The target was pyridoxal phosphate homeostasis protein: MESVQNIINLKKQVPDNVKIVAVSKTQPAEEILKVYGTGHKIFGENRVQELLFKKERLPSDIEWHFIGHLQTNKVRSLLPHVVMIHSADSYRLITVINREAEKLNLMVKCLIQFHIAREETKAGFSLDEAEAMLQSADFIKIKNIVFCGVMGMATLTDDMNMVRNEFRTLREYFTILRDKYFSRNPEFREISMGMSGDYAIAVEEGSTIIRVGTLIFGERKNQV

The starting minibinder was: SFLASLSPPNLIVYLYYLEDFLERMKNAKSEEEKERAIKRFKKFVDLIKTDDPKDHEYYDKRF

The predicted pose of the binder on its target:
């Protein structure tokens, strides 16, 4: 109802070539079904256990994206059920994803997550770290991942000039990686950036995927 | 105290799994079906037990 009108309105604001991941964390299946009923099929989850439960109870043609922290011990459980992992945020995690994908005989689509925000975190690559991984002799062993582009999250701030500069940085990182390492890979094309508070700026700066939760499902005060 | 230790998002997910488990047990037509439901529920509880709430904070604030 409210969510249905919200996704319809959002699609009017966003170019057709930009994918919208409807971030469904904490939403009951019935709210997801309402948004699905508009024809929208791309949903994102932060937690493996929540994704697994929802996939079993919701239409099979939903495209589930994983956009949260991926613990290495949950990789095997996730891989058969996800269309794309946005949050490949370290070489160690990429190695684990590849190993588990090989065991399962799967090809797994990933985005390389960069740290572009000011907040301190261990999550995400610097440019130097990403290039070191791609130049590593061991990287040739990564055979079960399709690298589809990059992901980043801007600083939580009202300073929209800062946010724009951070998105511009991610686009620059995408261009460097595409040209130097993925020029023969047409699948390397996505820039996943922009969320409820900053998606318009992200689209202006070249986003191909936005991840929107509260703008679709409404603001959630921490229930419970 | 297991329930008291869950973050709010994981409590919600646990309750969904519990409800699903109870429905499967109610509808089970054999001991084999009951055993499968129990194993399934235990597997999902194990996924919740291994979840580190600190790992999610950075991502949860942004979505």

Every structure and binding outcome here was computed by a model, and none was measured.

We begin with I48Y+D60S+R62Y. The binder's Ile48 had touched target Gln49, Asp60 had bonded to target Asn46 and Arg47, and Arg62 had formed a salt bridge with target Glu119. Modeling suggested a large loss of affinity, so the start remained the working design. The variant could not be placed reliably on the target, leaving no contacts to show which substitution was responsible.

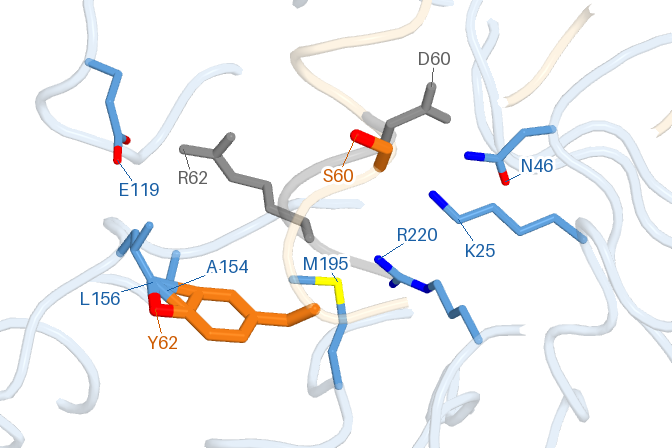
R62Y and D60S near target Lys25, Asn46 and Glu119, with old side chains gray, new ones orange and target residues blue. Only one of the repeated predictions is pictured each time, with dashes for its possible hydrogen bonds; the text goes by what most predictions agree on, which may be fewer bonds.

F63Y changed the binder's terminal residue, which had nestled among target Val23, Lys25, Ile67, Met153, Met195 and Arg211. The substitution was predicted to help binding and was kept. Tyr63 preserved that packing and added hydrogen bonds to the target's Ile67 backbone and Arg211. Its hydroxyl probably satisfied polar groups in an otherwise greasy pocket.

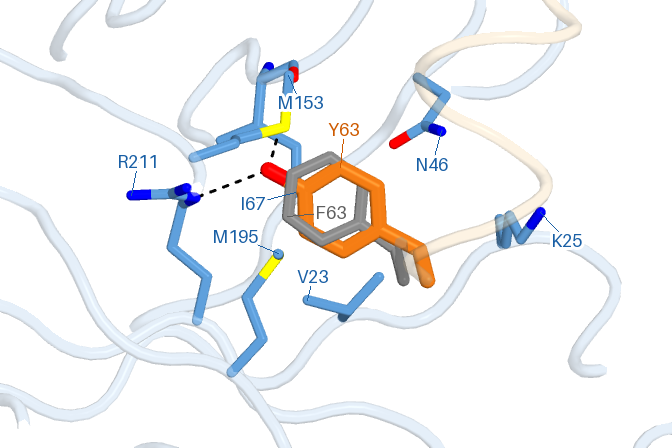
F63Y among target Val23, Ile67, Met195 and Arg211.

In Y16R+R62A, binder Tyr16 had lain against target Pro28 and Phe53, and Arg62 against target Glu119, Met153 and Met195. The predicted verdict was an equivalent binder, and the working design stood. Arg16 hydrogen-bonded to the target's Gln27 backbone but approached its like-charged Lys54, while Ala62 touched only target Met195. Either the lost Glu119 salt bridge mattered little or the changes offset each other.

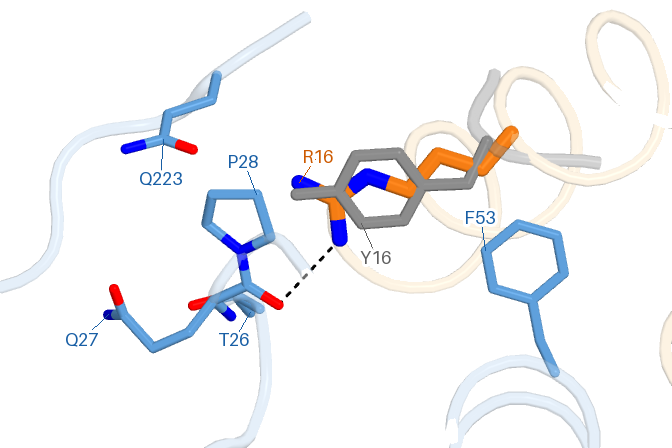
Y16R beside target Gln27, Pro28 and Phe53.

D55K+Y63I altered binder Asp55, which had rested on target His69, and Tyr63 in the pocket. In the model, the binder gained affinity, and both substitutions entered the working design. Lys55 still touched His69, while Ile63 kept the hydrophobic contacts, gave up the hydroxyl's bonds and bonded through its backbone to target Lys25. These contacts did not clearly explain the gain.

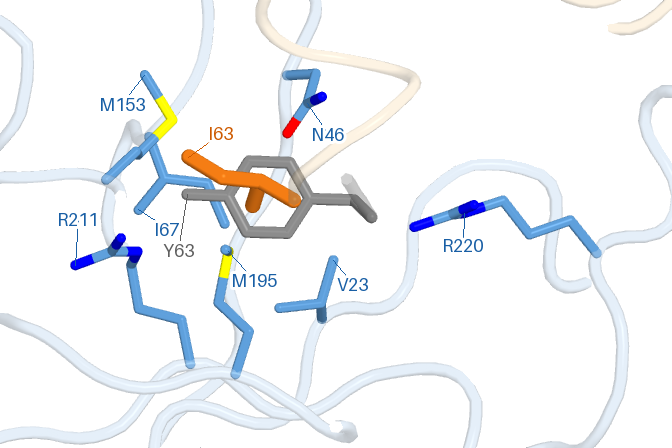
Y63I among target Val23, Ile67, Met153 and Met195.

R40F removed a salt bridge between the binder's second helix and target Glu56. This was predicted to hinder binding and was set aside. Phe40 lay against target Leu52, Phe53 and Glu56, but binder Tyr17 lost its hydrogen bonds to the target backbone. The two binder rings may have competed for room.

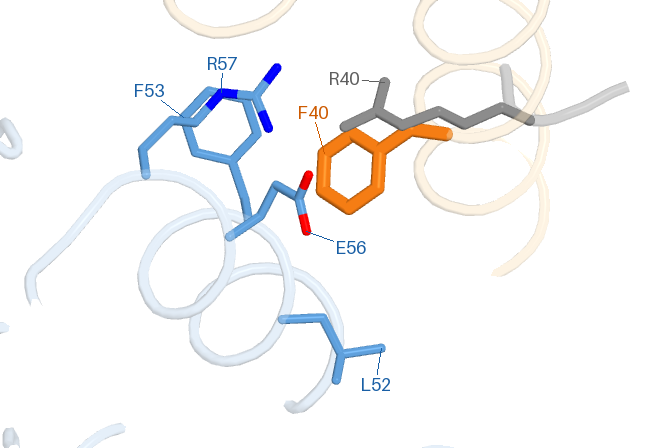
R40F beside target Leu52, Phe53 and Glu56.

S7D+I63Y changed binder Ser7, a loop residue that had only grazed target Arg47, and the pocket residue Ile63. The computed verdict was an improved binder, which became the working design. Asp7 formed a salt bridge with Arg47, and Tyr63 again bonded to target Ile67 and Arg211. Both additions plausibly contributed, though their shares could not be separated.

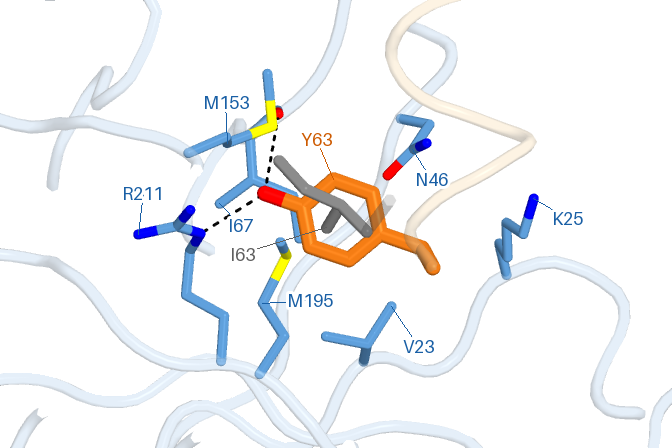
I63Y among target Asn46, Ile67 and Arg211.

H56E replaced a histidine in the binder's third helix that had leaned on target Arg47. Modeling indicated a loss of affinity, so His56 stayed. Glu56 hydrogen-bonded to target Asn46 and the His69 backbone, but no longer touched Arg47, and binder Asn10 lost its bond to that arginine too. The new bonds perhaps could not repay those losses and the cost of partly burying a charge.

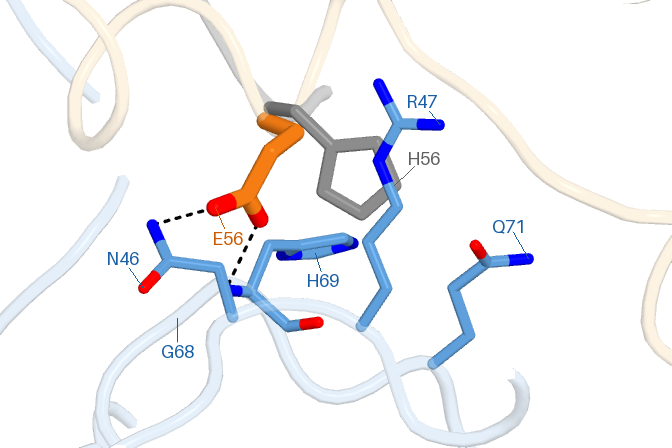
H56E near target Asn46, Arg47 and His69.

In D7S+R40K+T50V, the outgoing side chains had bonded to target Arg47, Glu56 and Asn73, respectively. The combination was expected to hinder binding and was dropped. Lys40 maintained the Glu56 salt bridge, but Ser7 found no lasting partner, and Val50 kept only a backbone bond to target Gln71. The missing polar contacts were a likely cause.

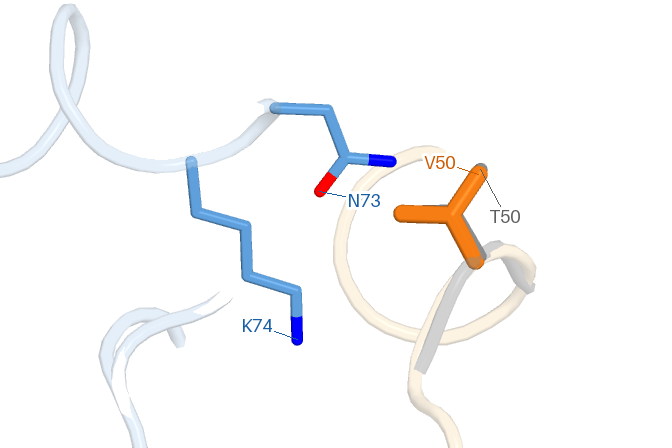
T50V beside target Asn73 and Lys74.

Next came Y17A+R40F+H56Y. Binder Tyr17 had bonded to the backbone of target Gln49 and Phe53, Arg40 had paired with target Glu56, and His56 had touched target Arg47. The model judged this an equivalent binder, and it was not adopted. Ala17 and Phe40 both met Phe53, while Tyr56 reached target His69 and hydrogen-bonded to target Gln71. Gains and losses may have cancelled.

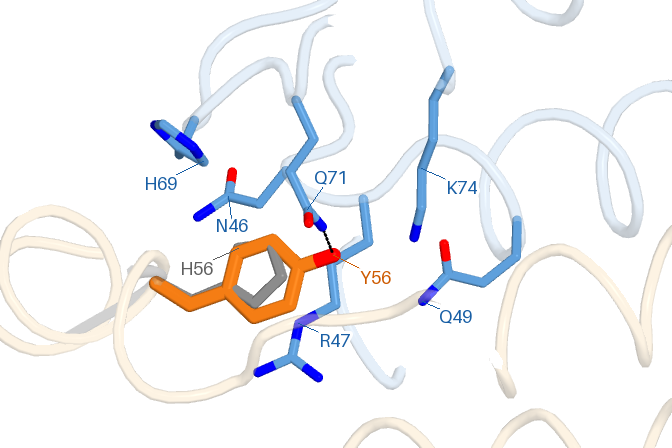
H56Y near target Arg47, His69 and Gln71.

D7N+R40P replaced the binder residues that formed salt bridges from position 7 to target Arg47 and from position 40 to target Glu56. Predicted affinity fell sharply, and the working design was unchanged. Asn7 merely brushed Arg47, and Pro40 scarcely reached target Phe53. Beyond the lost charge pairs, proline probably strained the second helix, since it cannot donate a backbone hydrogen bond.

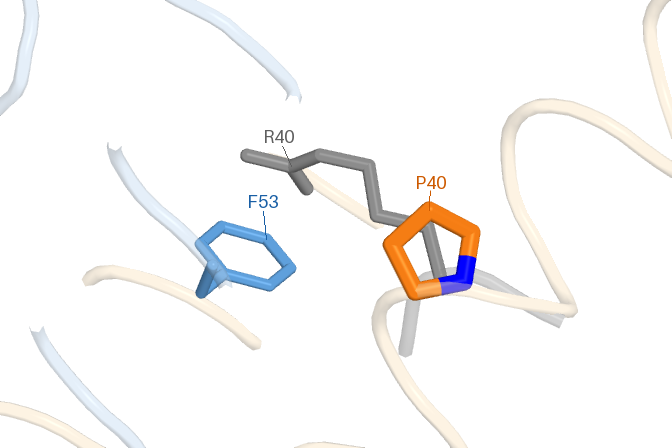
R40P near target Phe53, with the old binder laid onto the new pose.

Y17A+R40F again removed binder Tyr17's bonds to the target backbone and Arg40's bridge to target Glu56. The pair was predicted to help binding and was carried forward. Ala17 touched target Phe53, and Phe40 covered target Leu52, Phe53 and Glu56. Because R40F had fared worse beside Tyr17, the small alanine plausibly made room for the ring. This variant also differed from Y17A+R40F+H56Y only at position 56, implying that tyrosine there had been a liability.

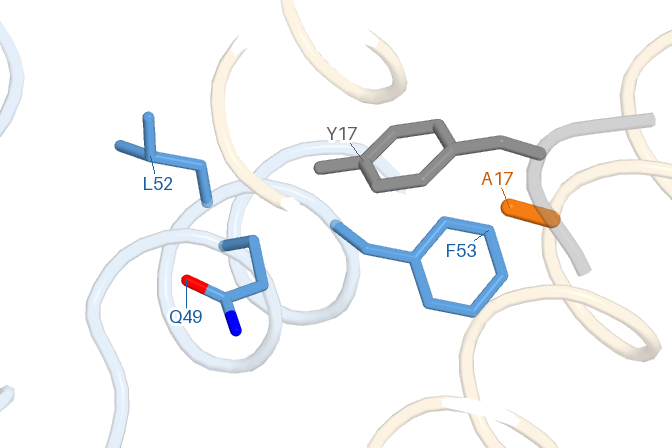
Y17A beside target Gln49, Leu52 and Phe53.

K43L+L47I lay in the binder's second helix, where Lys43 had skimmed target Leu52 and Ser77, and Leu47 had contacted target Gln49, Lys74 and Ser77. The prediction was an equivalent binder, and neither substitution was kept. Leu43 remained peripheral, and Ile47 still lay against Gln49 and Lys74, which probably explained the similar result.

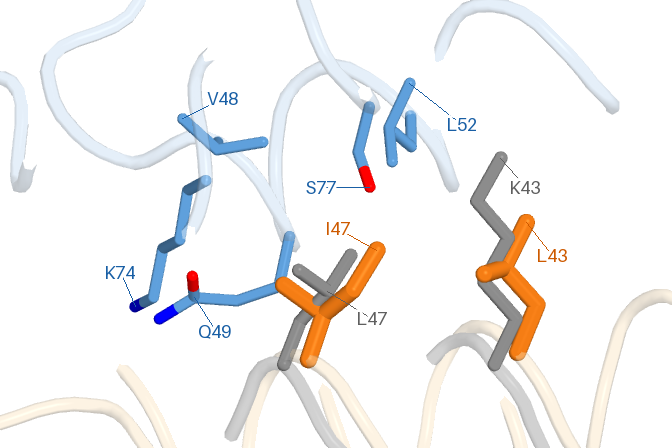
L47I and K43L near target Gln49, Lys74 and Ser77.

In F40H+D60N, binder Phe40 had covered the patch around target Phe53, and Asp60 had formed salt bridges with target Lys25 and Arg47. Modeling suggested that the binder retained its affinity, and the working design stood. His40 hydrogen-bonded to target Glu56 and Asn60 to Lys25, while binder Arg24 gained a salt bridge to Glu56. These polar contacts may have made up for what was lost.

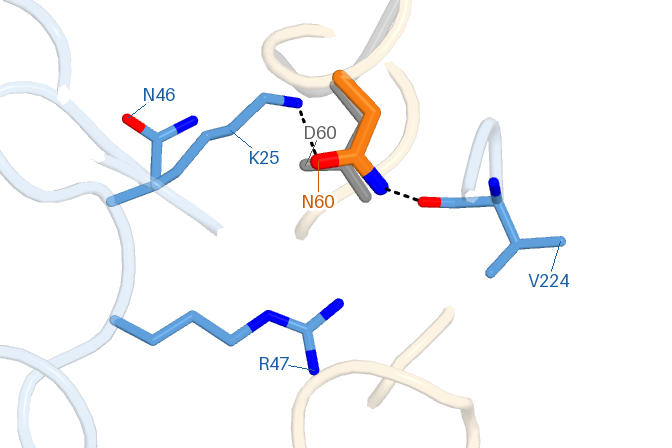
D60N near target Lys25, Asn46 and Arg47.

H56Y+Y58D changed binder His56, against target Arg47, and Tyr58, against target Thr121 and Met153. This was predicted to hinder binding severely and was discarded. Tyr56 hydrogen-bonded to target Gln71, and Asp58 bonded to Thr121 but lost Met153. A short, charged side chain was probably a poor replacement for a ring beside methionine, although H56Y had already looked costly.

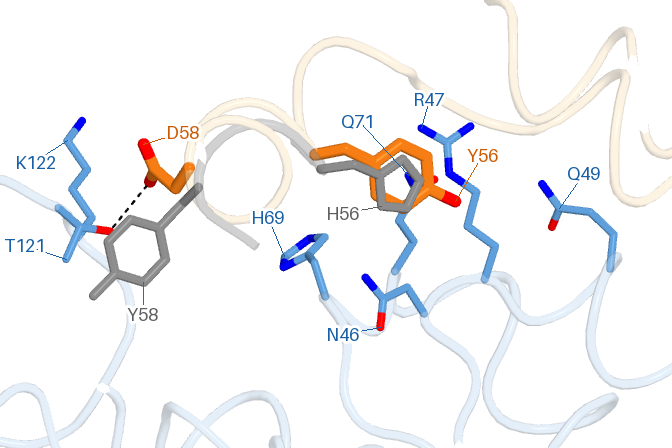
H56Y and Y58D near target Arg47, Gln71 and Thr121.

H56Q+Y58L+D60W altered those same two binder residues along with Asp60, the partner of target Lys25 and Arg47. The computed verdict was an impaired binder, so nothing was carried forward. Gln56 bonded to the target backbone at Asn46 and His69, Leu58 kept target Met153 but not Thr121, and Trp60 lay against Lys25 without either salt bridge. Reduced packing at 58 and lost charge at 60 could both have mattered.

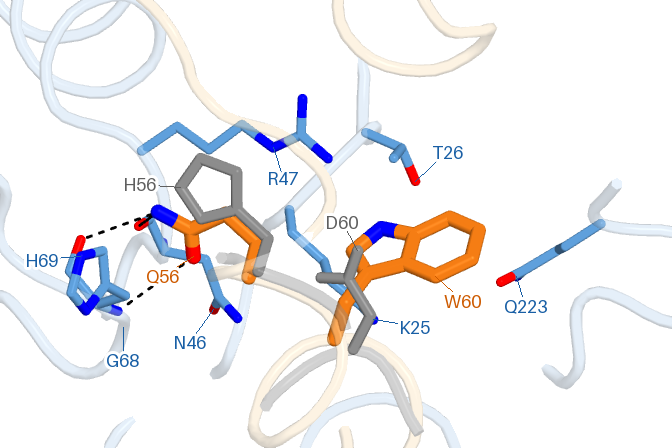
D60W and H56Q near target Lys25, Asn46, Arg47 and His69.

N10D+Y16E+D20Y ran along the binder's first helix. Asn10 had bonded to target Arg47 and Gln49, Tyr16 had touched target Pro28 and Phe53, and Asp20 had paired with target Arg57. The modeled binder gained affinity and became the working design. Asp10 formed a salt bridge with Arg47, Glu16 bonded to the target's Ala29 backbone, and Tyr20 lay across Phe53 and Arg57. Better charge matching and aromatic packing were plausible reasons, but no substitution was tested alone.

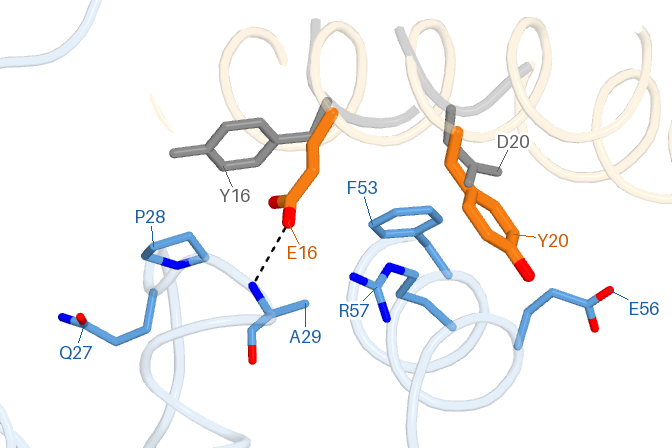
Y16E and D20Y beside target Pro28, Ala29, Phe53 and Arg57.

Y20Q+Y63I replaced the binder's tyrosines on target Phe53 and Arg57 and in the pocket. The pair was predicted to hinder binding, so both tyrosines stayed. Gln20 kept its neighbors and added a hydrogen bond to Arg57, while Ile63 lost the bonds to target Ile67 and Arg211. Either ring could have been missed. If Tyr63 was, the earlier gain with D55K+Y63I may have come from Lys55.

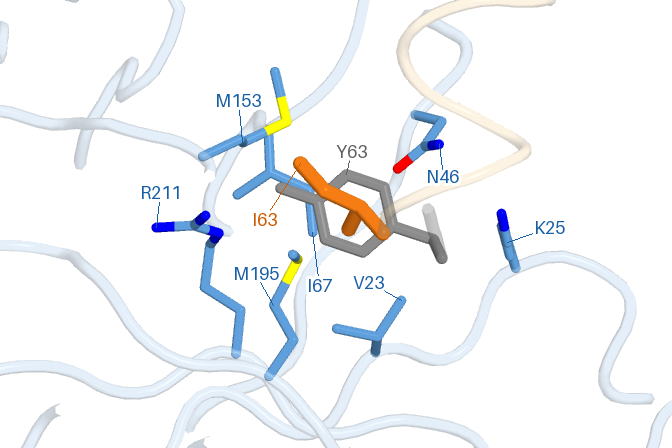
Y63I among target Lys25, Ile67 and Arg211.

In K55L+H56S, binder Lys55 had rested on target His69, and His56 on target Arg47. The model's verdict was a greatly impaired binder, and it was not kept. Leu55 still touched His69, but Ser56 hardly reached either target residue. Serine probably left a gap, though losing the lysine's charge may also have counted.

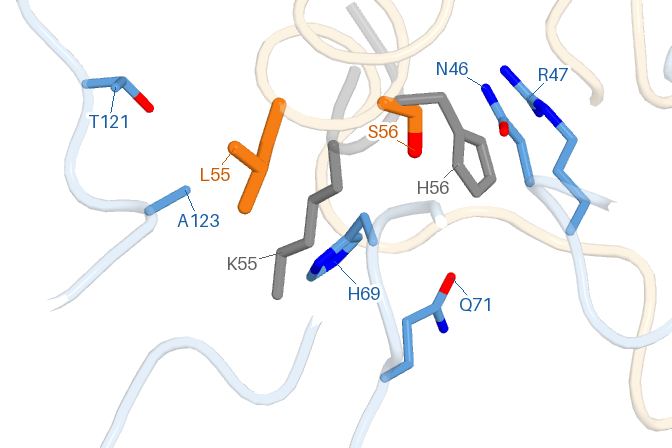
H56S and K55L near target Arg47 and His69.

The best design overall carried S7D+N10D+Y16E+Y17A+D20Y+R40F+D55K+F63Y. It was predicted to bind far better than the start, through a confidently modeled interface.

Its sequence was: SFLASLDPPDLIVYLEALEYFLERMKNAKSEEEKERAIKFFKKFVDLIKTDDPKKHEYYDKRY

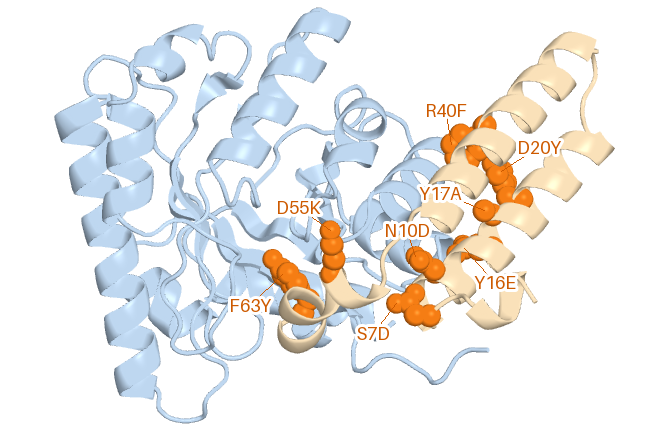
The whole final complex, with the target pale blue, the binder pale orange and side chains that differ from the start shown as orange spheres.

So what did this target want from a binder? The predictions favored acidic side chains around target Arg47, supplied by binder Asp7, Asp10, Asp51 and Asp60, with His56 resting against that arginine. They favored tyrosine at binder position 63, offering a ring for the hydrophobic pocket and a hydroxyl for its polar groups. Nearby, binder Tyr58 and Tyr59 lay against target Met153, although Tyr59 was never varied. Around target Phe53, the preferred arrangement was a small binder residue at 17 together with a ring at 40, accompanied by Glu16 and Tyr20.

The predictions argued against placing Phe40 beside a bulky Tyr17 and against replacing His56, even with side chains that added hydrogen bonds. Variants that put proline in the second helix, removed the charge at 7 or gave up the ring at 58 also fared worse, always alongside other substitutions. Binder positions 43, 47 and 62 looked more tolerant in some combinations. Overall, the model favored matched charges and side chains that fitted together, and an extra hydrogen bond was no guarantee of a gain.